Student: The target is bacterial ATP synthase subunit delta: MKAVVLARRYAKALFELAKEKKIVDQIAAELQAFEATLTESLEVRHFLFSPERSIAEKKDVLQKSLAKACSPLFSRFLVYLLEKRRQHIIVEIATEFRVLYDVHANRIRGLAVSAQKIRKAEMKHLKSSLSKQFNATVELENHVDESMLGGLILQVGGKIYDNSLRNHVTQLEKKLLAEA

The starting minibinder is: SDAEDLAIIKQAFREVYDSWDPEEESLDDFWRQLKAKLGPALWQRFLEFYRNPKNPELQNYMYYVLRQ

Folding the sequences together gives this model.
Amino acid sequence: MKAVVLARRYAKALFELAKEKKIVDQIAAELQAFEATLTESLEVRHFLFSPERSIAEKKDVLQKSLAKACSPLFSRFLVYLLEKRRQHIIVEIATEFRVLYDVHANRIRGLAVSAQKIRKAEMKHLKSSLSKQFNATVELENHVDESMLGGLILQVGGKIYDNSLRNHVTQLEKKLLAEA
Amino acid sequence: SDAEDLAIIKQAFREVYDSWDPEEESLDDFWRQLKAKLGPALWQRFLEFYRNPKNPELQNYMYYVLRQ
């Protein structure tokens, strides 16, 4: 993506200010909510990206809309992005902020690829076992790949646990359950 | 036709995006370059397509491209 370096700089700056003010969780939630609004609302995108609306008009509407809904830090950050004409990278900023936030929260995100959807009870057990192994909070997303004959591929904490071979399935299960 | 104009506008948008450096250029620089590339007549057509809430094809295309 063209603006990844730029987005990382903005995300880092926002994250450091949020840490200084001890509101990292609040900023993370506000950024996630605004990202969702941009993705889901044509009207919001139409307004923010309009080549016809003046910067003054965009700032005024944004400040008024956010005044009671968001922290002063987040509101000022969005206004600043708008002033720099960088509102188009907000989704990338949110992505980069989440990386920093996960490290701060001692959270590791992982992917479980399986032939069928993993049941909720099995997913909970996997998360608990992996969390103990990594001494961190593990969040798993399940991706179903029906082209697999069977088994489970775990991508978590920079490691891949591939059970495409019979022995690897047995080893992975024993390792995860023994270390829980 | 609307289809022909929209296709030309999308191509111009993509070409401007491909040469645009968001590290050194603003979104206002982008619009200025697009307007220059389209010329006055097609720029007005672009604004007409952009304003049309019943056919968001252009807005969705732009949002997709700008995120690349």
């Amino acid at each position: 993506m063209k603006a990844v370096v730029l987005a990382r700089r903005y995300a880092k700056a926002l994250f450091e200010l949020a840490k200084e003010k001890k509101i990292v969780d609040q900023i993370a939630a506000e950024l996630q909510a605004f990202e969702a609004t941009l993705t889901e609302s044509l009207e919001v995108r139409h307004f923010l990206f309009s080549p016809e609306r003046s910067i003054a008009e965009k700032k005024d509407v944004l400040q008024k809309s956010l005044a009671k809904a968001c922290s002063p830090l987040f509101s000022r950050f969005l206004v600043y992005l708008l002033e720099k004409r960088r509102q188009h990278i907000i989704v990338e900023i949110a992505t980069e902020f989440r990386v920093l936030y996960d490290v701060h929260a001692n959270r590791i995100r992982g992917l479980a690829v399986s032939a069928q959807k993993i049941r909720k009870a099995e997913m909970k057990h996997l998360k608990s076992s992996l969390s103990k192994q990594f001494n961190a909070t593990v969040e798993l997303e399940n991706h179903v790949d029906e082209s697999m004959l069977g088994g489970l591929i775990l991508q978590v904490g920079g490691k891949i646990y591939d059970n495409s071979l019979r022995n690897h399935v047995t080893q992975l299960e024993k390792k995860l359950l023994a270390e829980a | 036709s609307d289809a022909e104009d929209l296709a030309i506008i999308k191509q111009a948008f993509r070409e401007v995006y491909d040469s645009w450096d968001p590290e050194e250029e603003s979104l206002d620089d982008f619009w200025r370059q697009l307007k220059a590339k389209l010329g006055p007549a097609l720029w007005q057509r672009f604004l007409e397509f952009y304003r049309n809430p019943k056919n968001p094809e252009l807005q969705n295309y732009m949002y997709y491209v700008l995120r690349q």

Tutor: Every structure and binding outcome here comes from computation, and none has been measured.

Student: I'm worried that tyrosine in place of the binder's Arg51 might wreck binding. Should I be?

Tutor: Yes, binding is predicted to worsen. Arg51, in the third helix, forms a salt bridge with the target's Glu52. Tyrosine rests against that glutamate and hydrogen-bonds to the target's Ser50, but it is uncharged, which probably makes this a poor exchange.

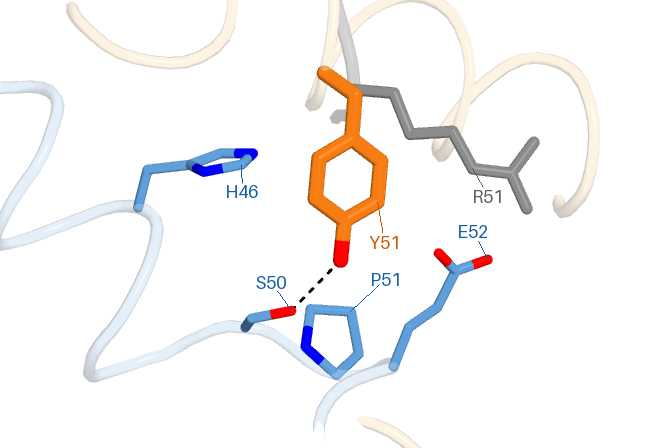
Tyrosine in place of Arg51 near the target's Ser50 and Glu52, with the old side chain gray, the new one orange and target residues blue. Throughout, dashed lines are the polar contacts of just the one model drawn; the text counts only contacts that most of the models share.

Student: Is a candidate with valine in place of Leu27 and asparagine in place of Leu47 worse than the running best?

Tutor: Yes, it is predicted to be far worse. The leucines, in the second and third helices, lie against the target's Arg85 and Glu52 respectively. With both replaced, no reliable bound arrangement emerges. Lost hydrophobic packing is plausible, but neither change can be blamed individually.

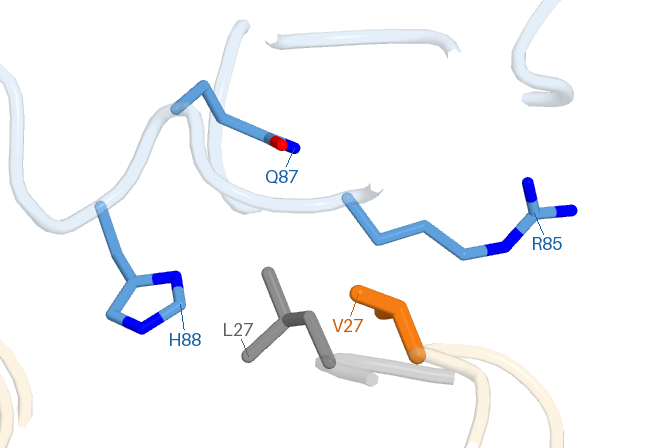
Valine in place of Leu27, with the target's Arg85, Gln87 and His88.

Student: Tell me plainly whether isoleucine in place of Glu23 helps or harms.

Tutor: It harms predicted binding. This loop glutamate touches the target's Leu6, hydrogen-bonds to its backbone and pairs with the target's Arg9. Isoleucine gives up all that, leaving a bond from its own backbone to the target's Arg86.

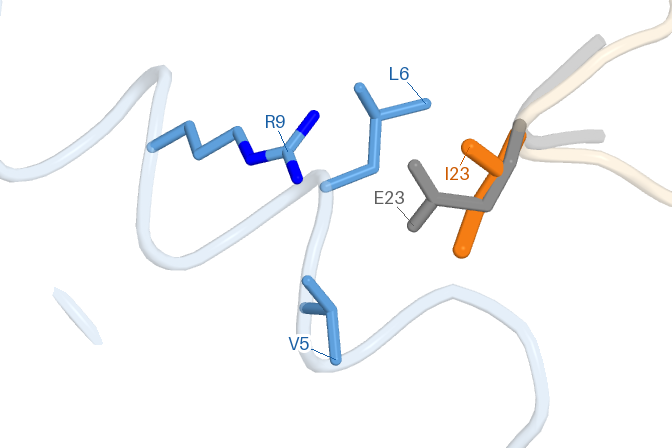
Isoleucine in place of Glu23, with the target's Val5, Leu6 and Arg9.

Student: Does aspartate in place of Ser26 sacrifice binding strength?

Tutor: No, predicted strength improves, and this becomes the running best. Both residues sit against the target's Arg85 from the binder's loop. No new salt bridge appears there, though a negative charge may suit the neighboring arginine.

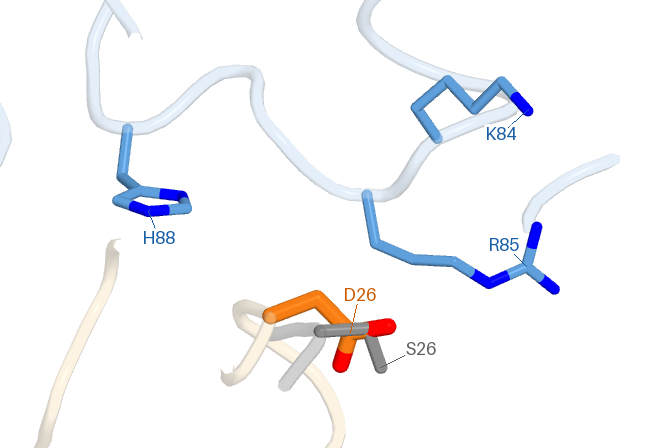
Aspartate in place of Ser26, with the target's Lys84, Arg85 and His88.

Student: Should I worry about glutamate in place of Asp18?

Tutor: No, it seems to leave predicted binding alone. This first-helix position bonds to the target's Lys2 through its own backbone, which either residue can do. The running best keeps aspartate.

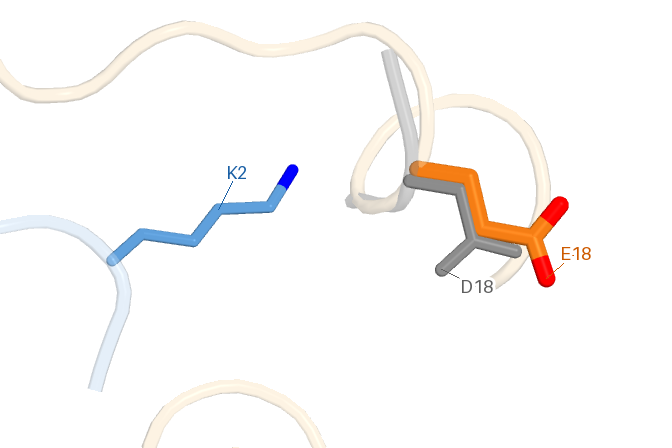
Glutamate in place of Asp18, with the target's Lys2.

Student: Is the candidate with histidine in place of Arg67 a worse binder?

Tutor: No, it is predicted to be equivalent, so arginine stays. Histidine, in the fourth helix, keeps the contact with the target's Val91 but loses a salt bridge to its Glu92. That bridge may matter little, or new contacts from the binder's loop may compensate.

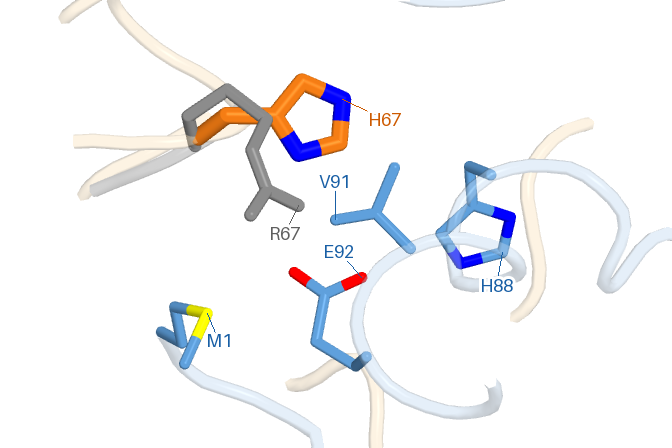
Histidine in place of Arg67, with the target's His88, Val91 and Glu92.

Student: Does phenylalanine in place of Pro22 help or harm?

Tutor: It harms, according to the prediction. Proline nestles against the target's Lys2 and Ala3. Phenylalanine also reaches the target's His88 and Ile89, but the binder's Glu23 loses its bond to the target's Leu6 backbone. Proline's rigidity may hold this loop in a useful shape.

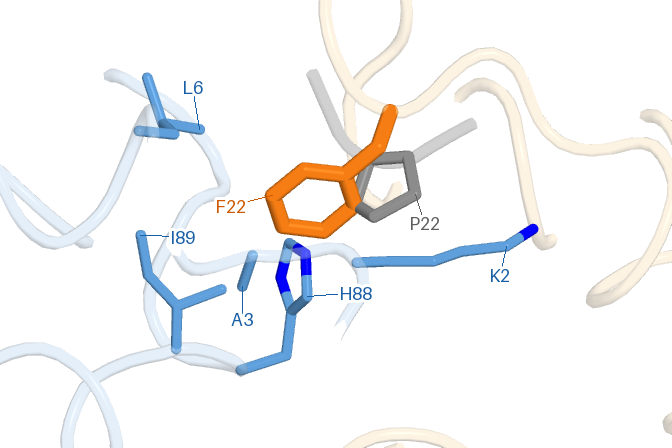
Phenylalanine in place of Pro22, with the target's Lys2, Ala3, His88 and Ile89.

Student: Does tryptophan in place of Arg51 cost binding strength?

Tutor: Yes, the predicted loss is large. Tryptophan lies against the target's His46 and Ser50 and hydrogen-bonds to its Glu52, but the salt bridge is gone. Both aromatic replacements fall short, suggesting that this position favors a flexible, positive side chain.

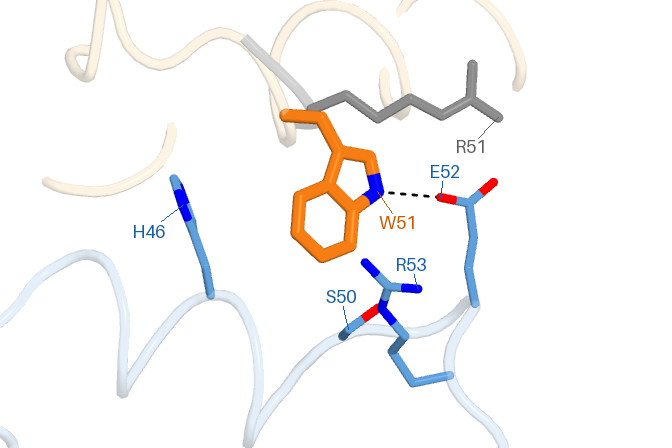
Tryptophan in place of Arg51, with the target's His46, Ser50 and Glu52.

Student: Might tyrosine in place of Asp26 wreck binding?

Tutor: Binding is predicted to worsen. The ring touches the target's Lys84 as well as Arg85, but the charge disappears. So do hydrogen bonds from the binder's Glu23 and Leu27 to the target's backbone, suggesting that the bulk disturbs the loop.

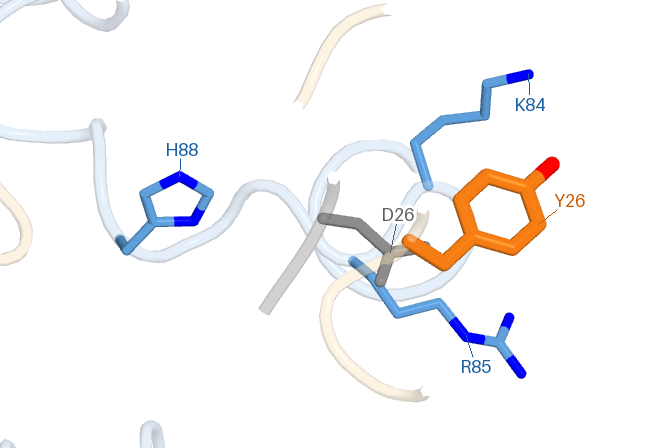
Tyrosine in place of Asp26, with the target's Lys84 and Arg85.

Student: Is the candidate with tryptophan in place of Tyr63 worse than the running best?

Tutor: No, it is predicted to be better, and it becomes the running best. From the fourth helix, tyrosine touches the target's Leu38 and Arg45. Tryptophan keeps both and adds the target's Thr39, Phe49 and Val91. The broader ring probably fills this largely hydrophobic patch more completely.

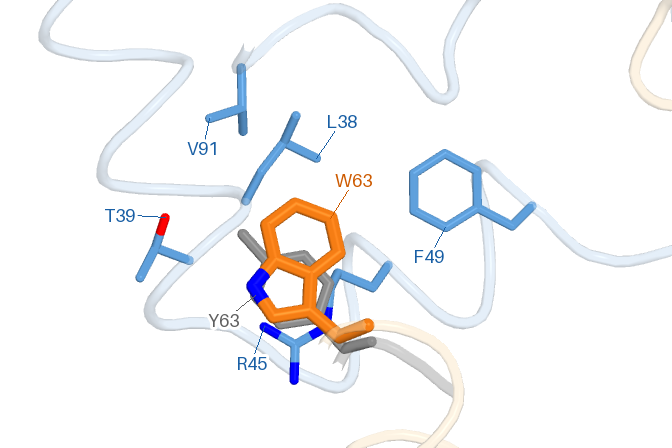
Tryptophan in place of Tyr63, with the target's Leu38, Thr39, Arg45, Phe49 and Val91.

Student: Plainly, do leucine in place of Glu23 and glutamine in place of Leu66 together help or harm?

Tutor: Neither, really, in the prediction, so neither is kept. Leucine retains glutamate's contact with the target's Val5 and Leu6 but loses the hydrogen bond and salt bridge. Position 66, in the fourth helix, only grazes the target either way. The binder's Tyr50 also loses hydrogen bonds, and the contacts don't explain why these losses cost so little.

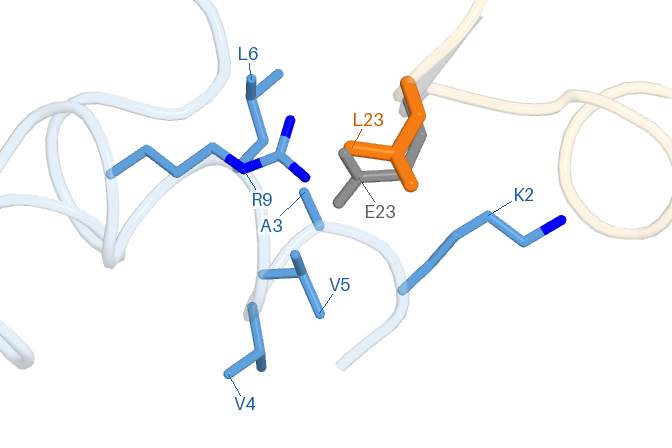
Leucine in place of Glu23, with the target's Val5, Leu6 and Arg9.

Student: Does aspartate in place of Glu23 sacrifice strength?

Tutor: No, predicted strength is preserved, and the running best stands. The shorter acid merely brushes the target's Leu6 and Arg86, so glutamate's bridge to the target's Arg9 looks dispensable here.

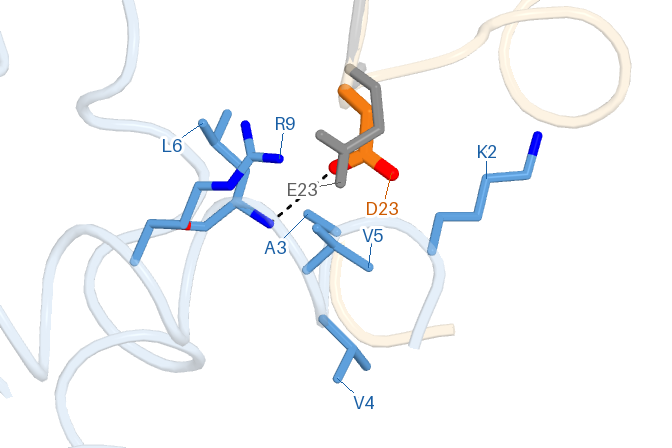
Aspartate in place of Glu23, with the target's Leu6 and Arg9.

Student: I'm worried about glutamate in place of Asp26. Should I be?

Tutor: Yes, binding is predicted to worsen greatly. Glutamate still touches the target's Arg85, but the binder's Leu27 stops packing there, and its Glu23 shifts away from the target's Arg9. Since the charge is unchanged, the extra length probably unsettles the loop.

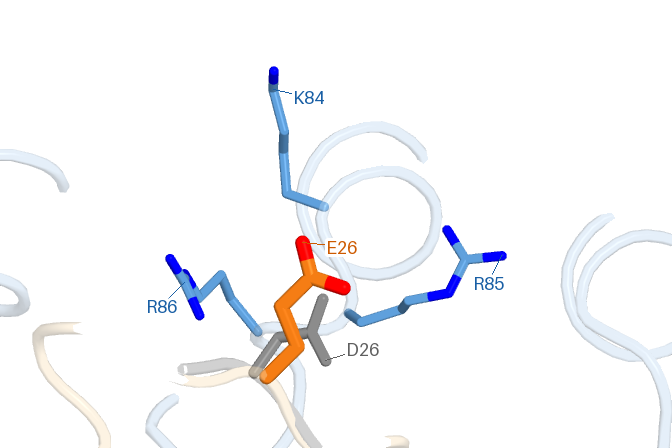
Glutamate in place of Asp26, with the target's Lys84, Arg85 and Arg86.

Student: Is the candidate with arginine in place of Gln59 worse?

Tutor: Yes, it is predicted to be worse. This fourth-helix glutamine rests on the target's His46. Arginine adds a hydrogen bond there, but the binder's Asn60 loses its bond to the target's Arg45, and Trp63 and Glu23 also lose contacts. A long, positive side chain may sit poorly near that target arginine.

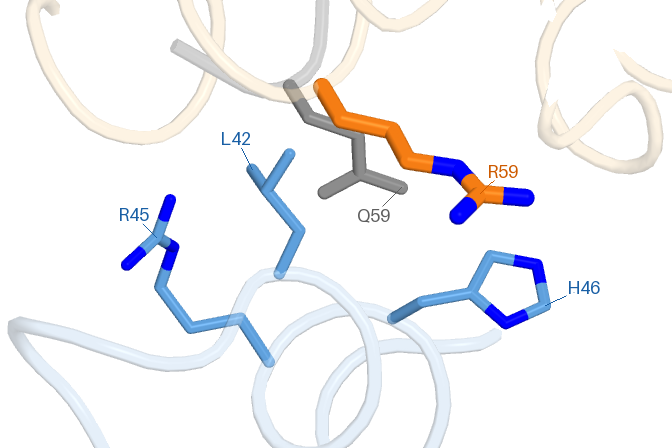
Arginine in place of Gln59, with the target's Leu42, Arg45 and His46.

Student: Does isoleucine in place of Glu23 help or harm, now that the binder carries Asp26 and Trp63?

Tutor: Neither, really: predicted binding is about level, and glutamate stays. Isoleucine again trades the contacts around the target's Leu6 and Arg9 for a backbone bond to its Arg86. The earlier penalty may depend on the rest of the binder, though these contacts don't show how.

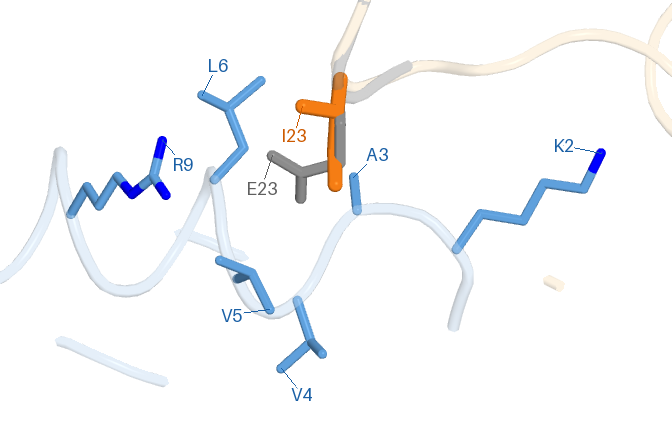
Isoleucine in place of Glu23, with the target's Val5, Leu6 and Arg9.

Student: Does histidine in place of Tyr50 sacrifice strength?

Tutor: Yes, predicted strength falls. Both rings, from the third helix, lie against the target's His46, Ser50 and Pro51. Tyrosine also hydrogen-bonds to the backbone of the first two, which the shorter histidine apparently cannot reach. The binder's Trp31 loses its bond to the target's Phe49 backbone too.

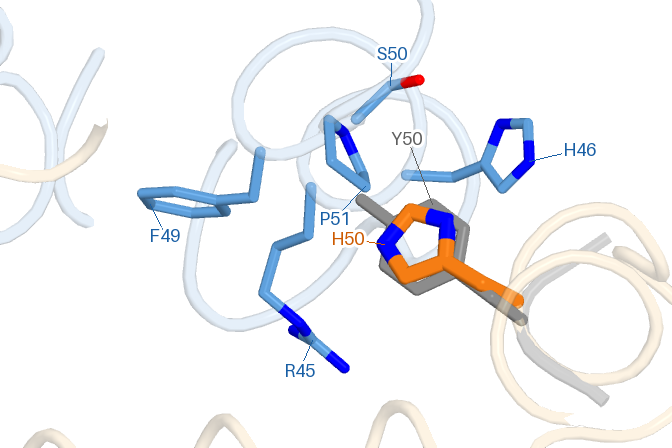
Histidine in place of Tyr50, with the target's His46, Phe49, Ser50 and Pro51.

Student: Should I worry about asparagine in place of Glu23 together with tyrosine in place of Trp31?

Tutor: No, the pair is predicted to enhance binding, and both are kept. Asparagine retains only the hydrogen bond to the target's Leu6 backbone. Tyrosine, in the second helix, bonds to the target's Phe49 backbone and rests on its Pro51, as tryptophan does. The binder's Leu47 now touches that proline too. The contacts don't clearly explain the gain, and neither change can take the credit alone.

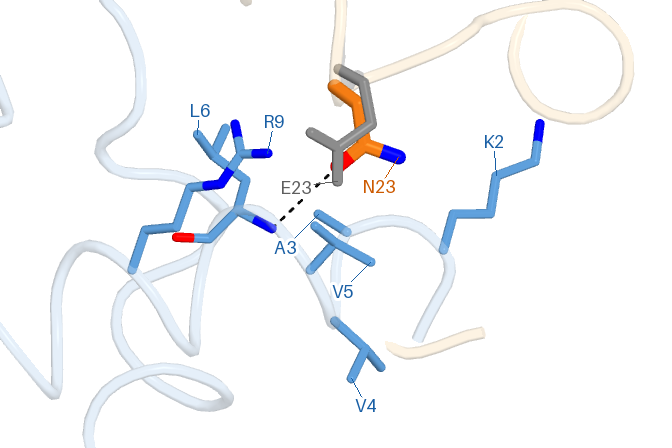
Asparagine in place of Glu23, with the target's Val5, Leu6 and Arg9.

Student: Which design is best overall?

Tutor: That last candidate, carrying Asn23, Asp26, Tyr31 and Trp63. It is predicted to bind far better than the start, with a confidently modelled interface.

Its sequence is: SDAEDLAIIKQAFREVYDSWDPNEEDLDDFYRQLKAKLGPALWQRFLEFYRNPKNPELQNYMWYVLRQ

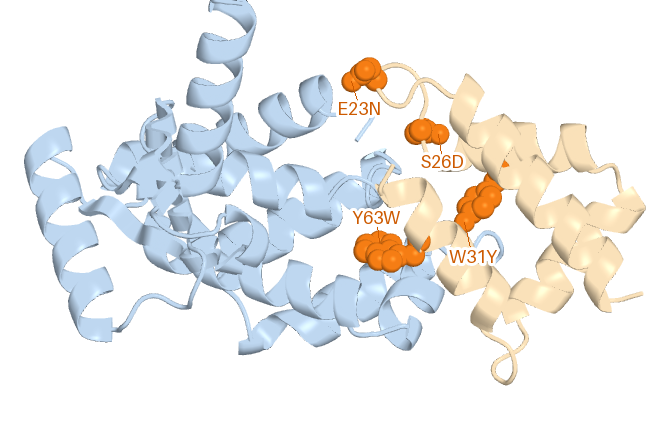
The final complex, with the target pale blue, the binder pale orange and side chains that differ from the start as orange spheres.

Student: What does this target want from a binder?

Tutor: The predictions favor a broad aromatic at binder position 63, covering the target's Leu38, Phe49 and Val91. They favor tyrosine at 50, reaching the target's backbone, and arginine at 51, paired with its Glu52. Around the target's Pro51, the binder's Tyr31, Trp43 and Leu47 supply further packing.

Beside the target's Arg85, they favor a short acid at 26, with the binder's Leu27 and Asp28 also in contact. Proline suits 22, while 23 accepts several side chains in the improved binder, and 18 and 67 each tolerate the substitution tried.

They argue against aromatics at 22 and 51, long or bulky residues at 26, histidine at 50, arginine at 59, and replacing the leucines at 27 and 47 together. Extra contacts alone are a poor guide, since several larger side chains touch more of the target yet are predicted to bind worse.